Mutations in a nanobody designed against 4-hydroxy-4-methyl-2-oxoglutarate aldolase

Target, 4-hydroxy-4-methyl-2-oxoglutarate aldolase from Gammaproteobacteria: MKTTDLMDKYEDALTIVDTSAYQHFGHVREFGGEMVTVKCFEDNTKAKALLQSNGEGKVLVVDGAASRGRALMGDNVAAIAIQNRWSGVVFNGCIRDSADIAAMQLGVLALGATPRRPLKLDGGETGVDLAFAGACFKPGEYIYIDDDGMLLASQALTL

Starting nanobody, numbered sequentially along the chain: EVQLVESGGGLVQAGDSLRLSCTASGRSIIKLSIAWFRQAPGKEREFVSVIIFVQGKIDYADSVRGRFSISADSAKNTVYLQMNSLKPEDTAVYYCAVGKFNKVKDYRNPREYDHWGQGTQVTVSS

Co-folded model of the target and the binder:
């Protein structure tokens, strides 16, 4: 679904998120679905565990506290997301293996790339509301992303 | 070491179906380009089909398009080739081959693949 078409039809039901600090890293640049949330700091244990579950129709949203000190996903975790049919992943944080991820059939939005791998210390929380980029990301609500931006909705939308 | 084991070949009549399997051990198929090639007596190996898991890519040779389908079961680390409406010209040894998805640039070219199975014979009688 294009964000412009959604905005034309559902303007009053949508929140526009300022994504000027974020970049597309994956091959897929138009993606969306039901939000699954993780809050963490430089530790991807919980994000990886969620991506190992069925992701059909879903987007994982990870608030990594905007850290640029460690990546939260490399190409191995991105492959897991694809295997489990995730539409995409959004990081308030960084990824690694960016050249490989650019060739992979997955939506990936992140602040940037950094080479250091994540901690694996079971840190963070799943299924919580997230606050970043001036918006609130609620598990079970919907996110829509393309080259023109990011939209949040309280329910699934149709065109 | 990556090992590839093909199975499912045999002797069938024209119009029949067969399903070939390629099971990988030593590496996950998730980050691989996995292709089927076939070689009839006196001919060069020819491309049959490819699946590239992380790219969502599936392709077929024109001679088999619409009759063959490729699929994967990542939990079993196995790729399948379902061959329907078999013809005598499908008679060949069928090989599975793998390479890293970011190293295989021309997936129809057998020289792009770095590991090969032993092959399984498919014979289609008229």
């Amino acid at each position: 679904m294009k964000t412009t078409d959604l905005m034309d039809k559902y303007e009053d039901a949508l929140t526009i998120v300022d994504t000027s600090a974020y970049q597309h890293f994956g091959h897929v640049r138009e993606f969306g679905g039901e939000m699954v949330t993780v809050k963490c700091f430089e530790d991807n244990t919980k994000a990886k565990a969620l991506l190992q579950s069925n992701g059909e129709g879903k987007v994982l949203v990870v608030d990594g506290a905007a850290s640029r000190g460690r990546a939260l996903m490399g190409d191995n975790v991105a492959a897991i997301a694809i295997q489990n049919r995730w539409s995409g992943v959004v990081f308030n944080g960084c990824i690694r293996d960016s050249a490989d991820i650019a060739a992979m059939q997955l939506g990936v939005l992140a602040l940037g790339a950094t080479p250091r791998r994540p901690l694996k210390l079971d840190g963070g929380e799943t299924g919580v509301d997230l606050a970043f980029a001036g918006a609130c990301f609620k598990p079970g609500e919907y996110i829509y992303i393309d080259d023109d931006g990011m939209l949040l909705a309280s329910q699934a939308l149709t065109l | 070491e990556v090992q590839l084991v093909e199975s499912g070949g045999g002797l069938v009549q024209a119009g029949d179906s067969l399903r070939l399997s390629c099971t990988a051990s030593g590496r996950s198929i998730i980050k691989l380009s996995i292709a089927w090639f076939r070689q009839a007596p006196g001919k060069e190996r020819e491309f049959v089909s490819v699946i590239i898991f992380v790219q969502g890519k599936i392709d077929y040779a024109d001679s088999v398009r619409g009759r063959f389908s490729i699929s994967a079961d990542s939990a079993k680390n196995t790729v399948y080739l379902q061959m329907n409406s078999l013809k005598p010209e499908d008679t060949a040894v069928y090989y599975c081959a793998v390479g890293k998805f970011n190293k295989v640039k021309d997936y129809r070219n057998p020289r792009e693949y770095d590991h090969w199975g032993q092959g399984t014979q498919v014979t289609v009688s008229s």

All structures and binding effects were predicted from computer models of the interface, and none was measured.

In trial 1, the binder with Q55H was predicted to be far weaker than the baseline, which at this stage was the starting design. Q55, in the binder's CDR2, had only grazed target A103 and Q105, yet with histidine there the complex could not be modelled reliably. Such marginal contacts did not explain so large a loss.

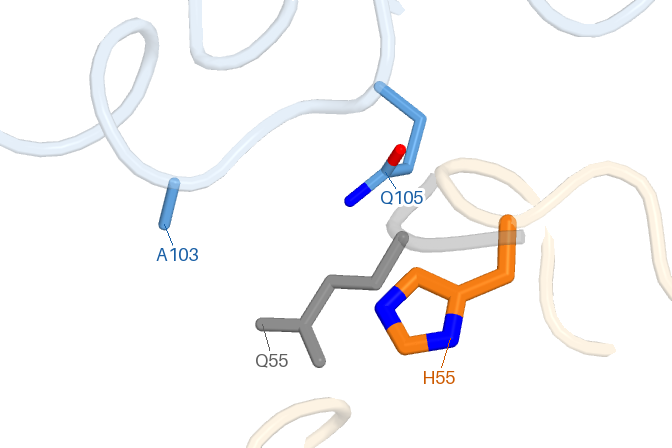
Close-up of Q55H near target A103 and Q105, with the old side chain in gray, the new one in orange and target residues in blue. These views use one predicted model apiece and draw its polar contacts as dashes; the discussion ignores those that don't recur across predictions.

For F53H in trial 2, predicted binding held steady. The phenylalanine, also in CDR2, had packed against Q83 on a target helix, whereas the smaller, more polar histidine only brushed I82 and Q83. This suggested that the original packing contributed little. The baseline was unchanged.

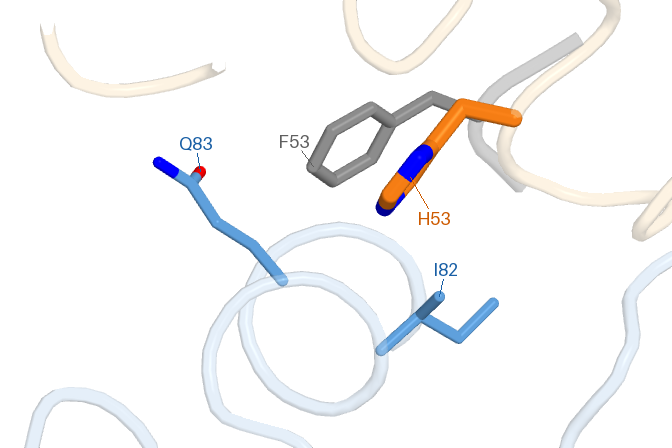
Close-up of F53H with target I82 and Q83.

In trial 3, F101H was a strongly affinity-reducing mutation in the prediction. F101, in the binder's CDR3, had rested against M104 in a target loop, and the variant had no dependable binding pose. Methionine makes a good partner for a six-membered aromatic ring, and the smaller, more polar imidazole may have been a poor substitute.

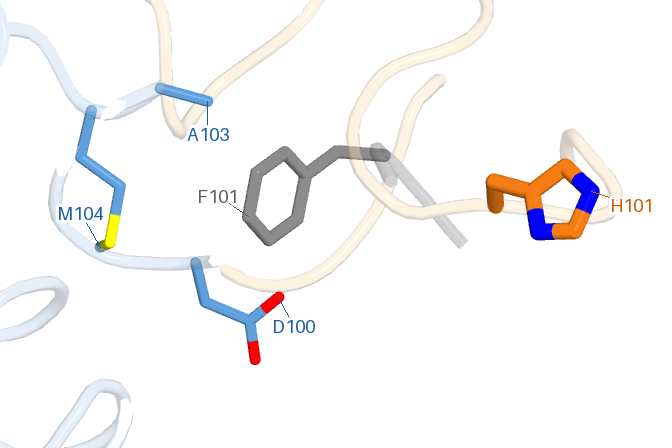
Close-up of F101H, overlaid on the baseline pose, with target D100, A103 and M104.

Swapping in I30T/F53Y/V54I in trial 4 gave a far weaker predicted binder, with no credible placement on the target. In the baseline, I30 of CDR1 lay against target A79 and Q83, and F53 against Q83. V54 of CDR2 nestled among target A79, I82 and M104 while forming a backbone-to-backbone hydrogen bond with Q105. The mutations altered both polarity and bulk along this largely nonpolar patch, but the trial could not separate their effects.

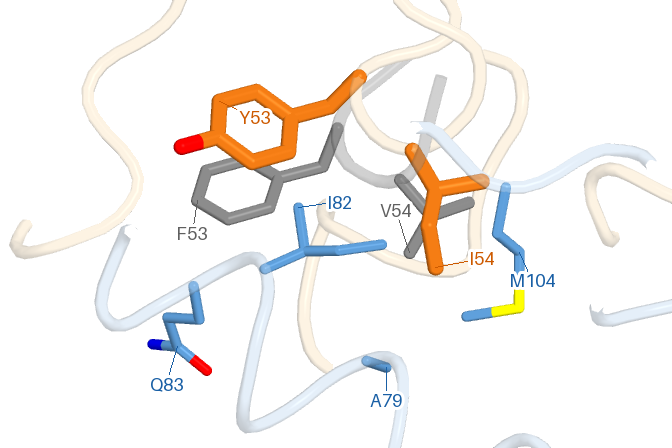
Close-up of V54I and F53Y with target A79, I82, Q83 and M104.

The binder with F53R/V54K/F101Y, in trial 5, was also predicted to be far weaker than the baseline, and its pose was unresolved. Two positive charges replaced hydrophobic CDR2 side chains, and the ring facing target M104 gained a hydroxyl. Burying lysine among target A79, I82 and M104 would be expected to be costly, although no single mutation could be held responsible.

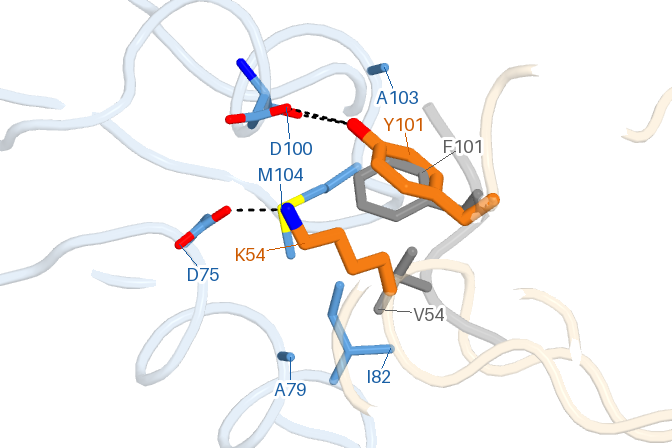
Close-up of V54K and F101Y with target D75, A79, I82, D100, A103 and M104.

With V54Y/F101M/N102F in trial 6, predicted binding deteriorated sharply, and no reliable complex emerged. Tyrosine put a large ring in the space occupied by valine, and methionine removed the aromatic partner of target M104. Phenylalanine could not reproduce the hydrogen bond from N102, in CDR3, to target D100. Any of these might have contributed.

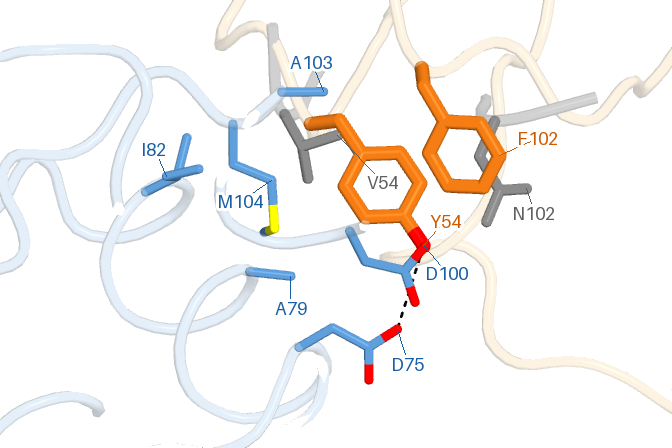
Close-up of V54Y and N102F with target D75, A79, I82, D100, A103 and M104.

In trial 7, F53N was affinity-neutral in the model and was not adopted. Asparagine gave up the packing against target Q83 and made only glancing contact with I82. As with histidine, the result suggested that the binder did not need a large hydrophobic ring at position 53.

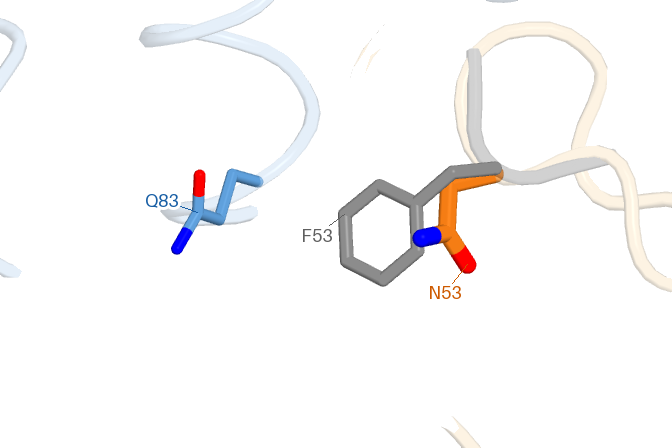
Close-up of F53N with target Q83.

Introducing F53L/V54I/F101Y in trial 8 left a weaker predicted binder. L53 made no persistent contact with the target, while I54 kept the valine's packing partners and its backbone hydrogen bond. Y101 stayed against target M104 and added a hydrogen bond to D75. Elsewhere, binder Q55 settled against target A103, but binder I30 lost its hold on A79 and Q83. One possible reading was that the bulkier residue 54 shifted the binder enough to loosen CDR1, though the mutations were not separated here.

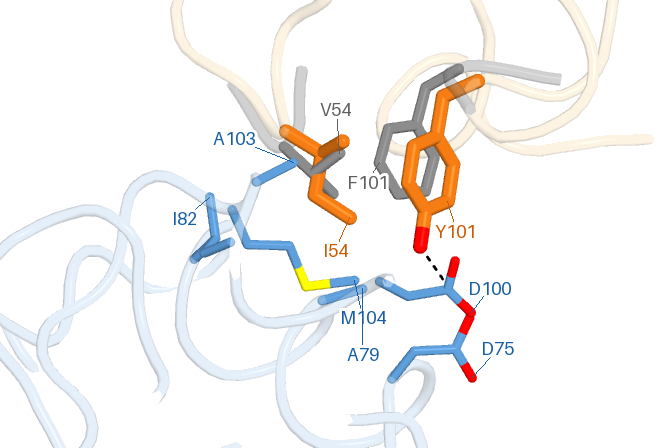
Close-up of V54I and F101Y with target D75, A79, I82, D100, A103 and M104.

In trial 9, the binder with V54I alone was a far weaker predicted hit than the baseline and could not be placed with confidence. Isoleucine is only one methylene larger than valine, so the space among target A79, I82 and M104 appeared to be closely fitted. Trial 8 had shown that isoleucine could be modelled there alongside other mutations, but that variant had also fallen short of the baseline.

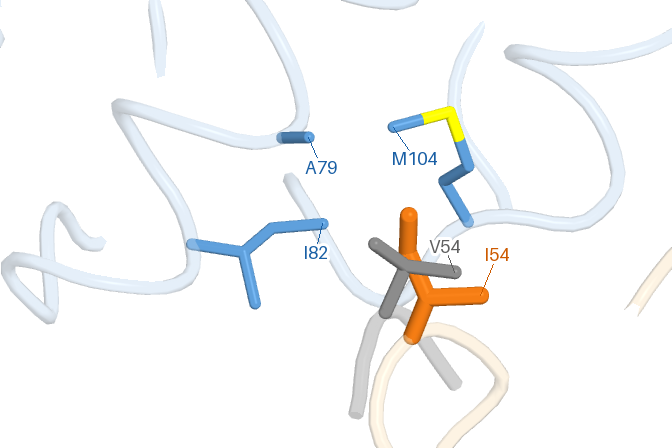
Close-up of V54I with target A79, I82 and M104.

For I30T in trial 10, predicted binding fell steeply, and the model found no convincing pose. Threonine retains the branching of isoleucine but is shorter and polar, so it probably offered too little nonpolar surface to target A79 and Q83. Both I30T and V54I had thus proved damaging alone, and either could have accounted for trial 4.

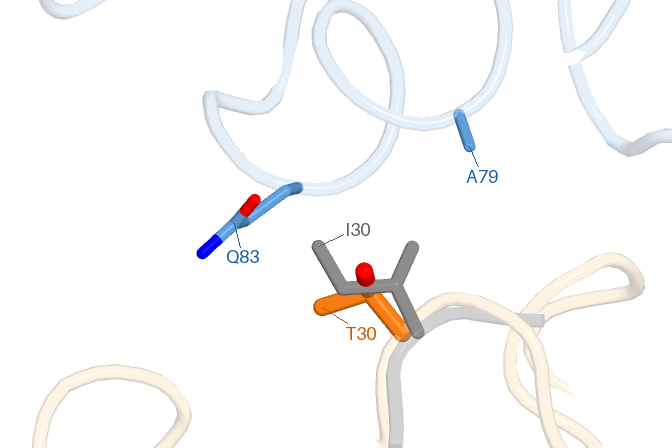
Close-up of I30T, overlaid on the baseline pose, with target A79 and Q83.

In trial 11, F101Y was predicted to enhance affinity, and this variant became the baseline. Where phenylalanine had packed against target M104, tyrosine lay against D100 and hydrogen-bonded to D75. Binder Q55 also gained packing with target A103, as did binder N102 with D100. Tyrosine keeps the six-membered ring and adds a hydroxyl at its tip that can donate to a carboxylate, a likely source of the gain. The losses in trials 5 and 8 therefore probably arose from the accompanying mutations.

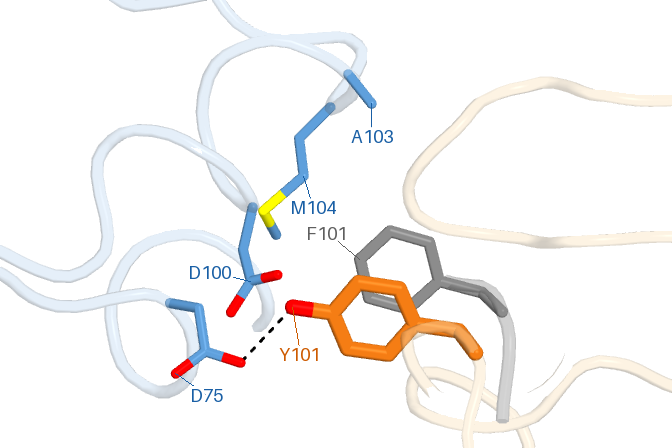
Close-up of F101Y with target D75, D100, A103 and M104.

With Q55H swapped into the new baseline in trial 12, the nanobody was predicted to bind about as well as before, and the mutation was not retained at this point. Histidine packed against target A103 just as glutamine did. The same mutation had been very damaging in trial 1, so its effect depended on context, perhaps because Y101 now steadied the interface.

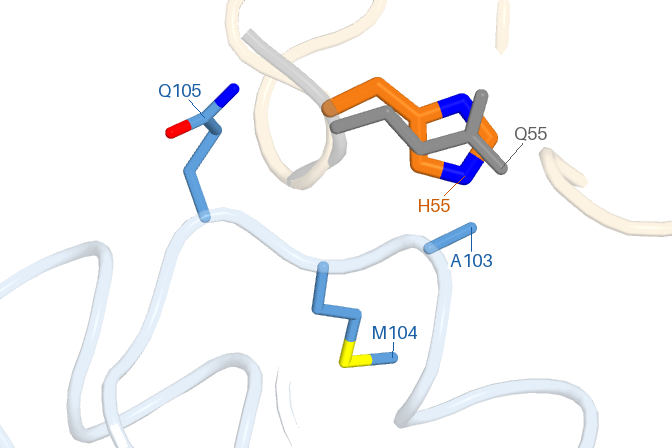
Close-up of Q55H with target A103, M104 and Q105.

In trial 13, the binder with F53Q was a predicted hit comparable to the baseline, which stayed in place. F53 had been resting against target I82 in this background, and glutamine formed no lasting contact. Once again, a polar replacement at position 53 gave up packing at little apparent cost.

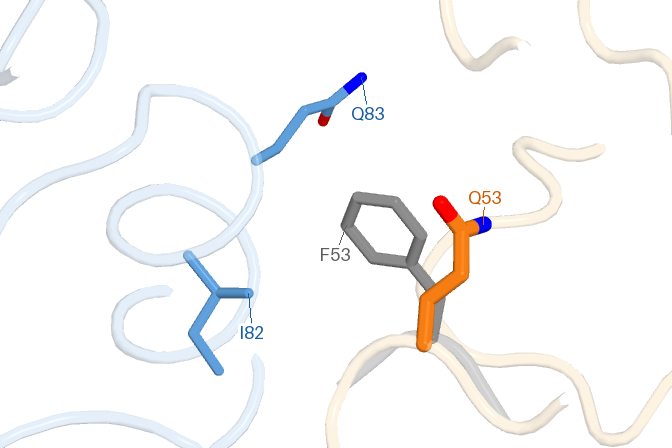
Close-up of F53Q with target I82 and Q83.

For F53L/Y101N/N102D in trial 14, predicted binding deteriorated greatly, leaving no trustworthy pose. Besides replacing the ring next to target I82, the mutations removed the tyrosine that reached target D75 and turned the hydrogen-bond partner of target D100 into another carboxylate. A shortened reach and charge repulsion were both plausible causes, but neither was tested alone.

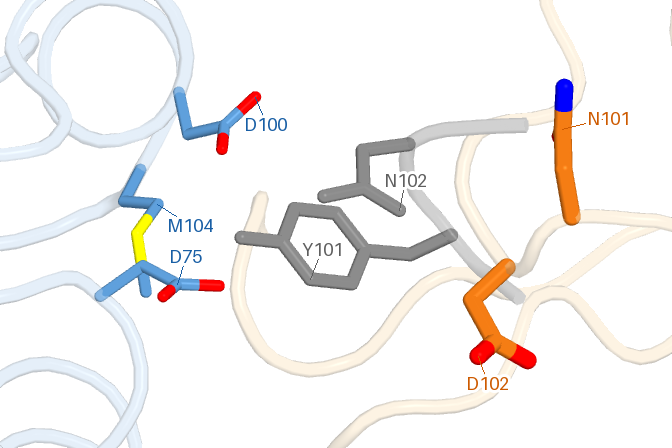
Close-up of N102D and Y101N, overlaid on the baseline pose, with target D75, D100 and M104.

In trial 15, I30Y/K31L/Q55H was an affinity-enhancing combination in the prediction, and all three mutations were carried forward. Y30 packed against target I82 and Q83, where isoleucine had met A79 and Q83. In CDR1, L31 took over the lysine's packing against A79. K31 had formed a salt bridge with target D75 and a hydrogen bond to N76 in the starting design, but these were no longer evident in the F101Y baseline, so leucine may have sacrificed little. H55 remained against target A103, and binder Y101 gained packing with D75. Since Q55H alone had been neutral, the gain plausibly came from a more hydrophobic CDR1 covering the target helix, although neither CDR1 mutation was isolated.

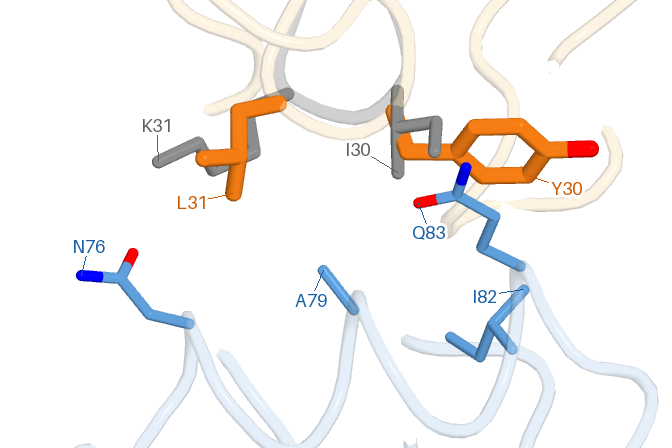
Close-up of I30Y and K31L with target N76, A79, I82 and Q83.

Putting in Y30R/G56F/N102Y in trial 16 produced a far weaker predicted binder with no well-defined pose. Arginine replaced the ring on target I82 and Q83, and tyrosine displaced the amide bonded to target D100. G56, a CDR2 residue that only skimmed target Q105, gained bulk and lost the backbone freedom of glycine. The individual effects could not be distinguished.

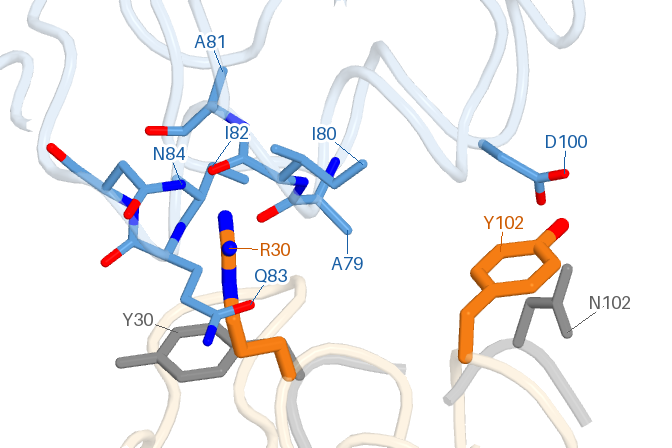
Close-up of Y30R and N102Y, overlaid on the baseline pose, with target residues including A79, I82, Q83 and D100.

In trial 17, the binder with Y30R alone was predicted to be far weaker than the baseline and again lacked a reliable pose. A flexible, charged side chain was probably ill suited to the uncharged surface of target I82 and Q83. This mutation was sufficient to explain trial 16, which therefore said little about G56F or N102Y.

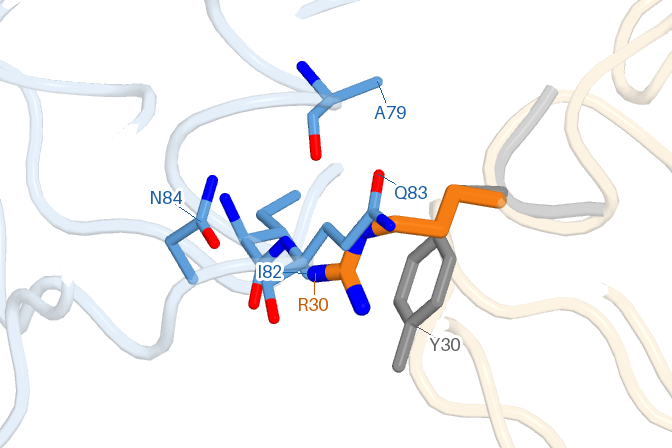
Close-up of Y30R, overlaid on the baseline pose, with target A79, I82, Q83 and N84.

For Y30W in trial 18, predicted binding declined, and tyrosine was kept. Tryptophan packed against the same target residues, I82 and Q83, so the contacts did not explain the loss. The larger indole may simply have fitted the helix less well.

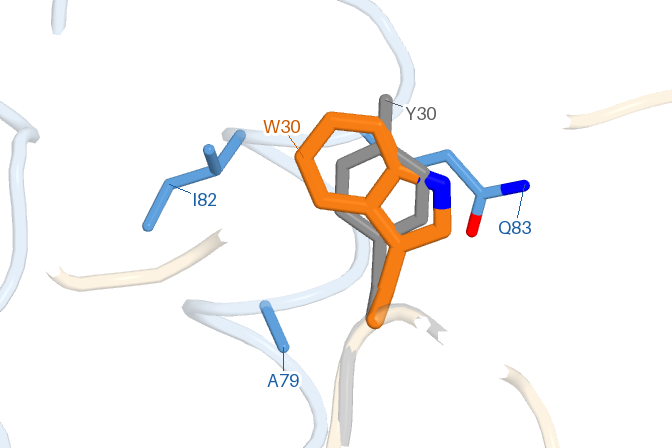
Close-up of Y30W with target A79, I82 and Q83.

The best design overall was that of trial 15, carrying I30Y/K31L/Q55H/F101Y. It was predicted to bind far better than the starting nanobody, with moderate confidence in the modelled interface.

Final nanobody: EVQLVESGGGLVQAGDSLRLSCTASGRSIYLLSIAWFRQAPGKEREFVSVIIFVHGKIDYADSVRGRFSISADSAKNTVYLQMNSLKPEDTAVYYCAVGKYNKVKDYRNPREYDHWGQGTQVTVSS

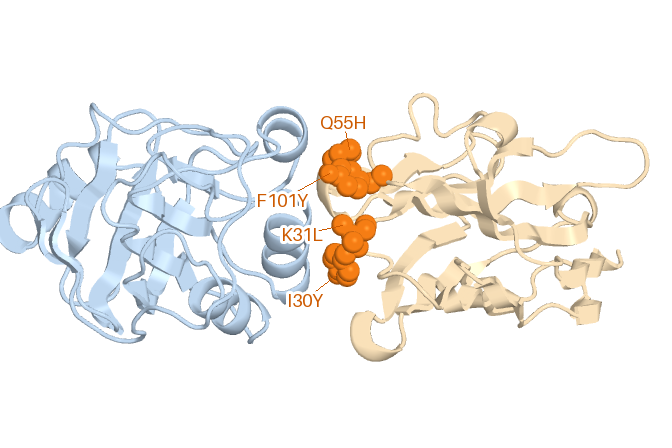
The whole final complex, with the target in pale blue, the binder in pale orange and side chains that differ from the start as orange spheres.

Taken together, the predictions favored a binder that covered the target's A79, I82, Q83 and M104 with well-fitted, largely nonpolar side chains and offered hydrogen-bond donors to D75 and D100. Binder position 54 did best as valine, packed among A79, I82 and M104 with its backbone bonded to Q105, and every variant with a larger residue there fared worse. Position 101 favored tyrosine, which in the final model reached D75 while lying against M104, whereas histidine was strongly disfavored. Position 30 suited tyrosine or isoleucine against the target helix, but not threonine, arginine or, to a lesser degree, tryptophan. Leucine served at position 31 beside A79, without any need for the original salt bridge. Asparagine at 102 appeared worth keeping for its bond to D100, although it was replaced only alongside other mutations. Position 53 tolerated several polar residues, and position 55, against A103, accepted glutamine or histidine once Y101 was present. The predictions argued chiefly against crowding position 54, placing a short polar or charged residue at 30, and giving up the six-membered ring at 101.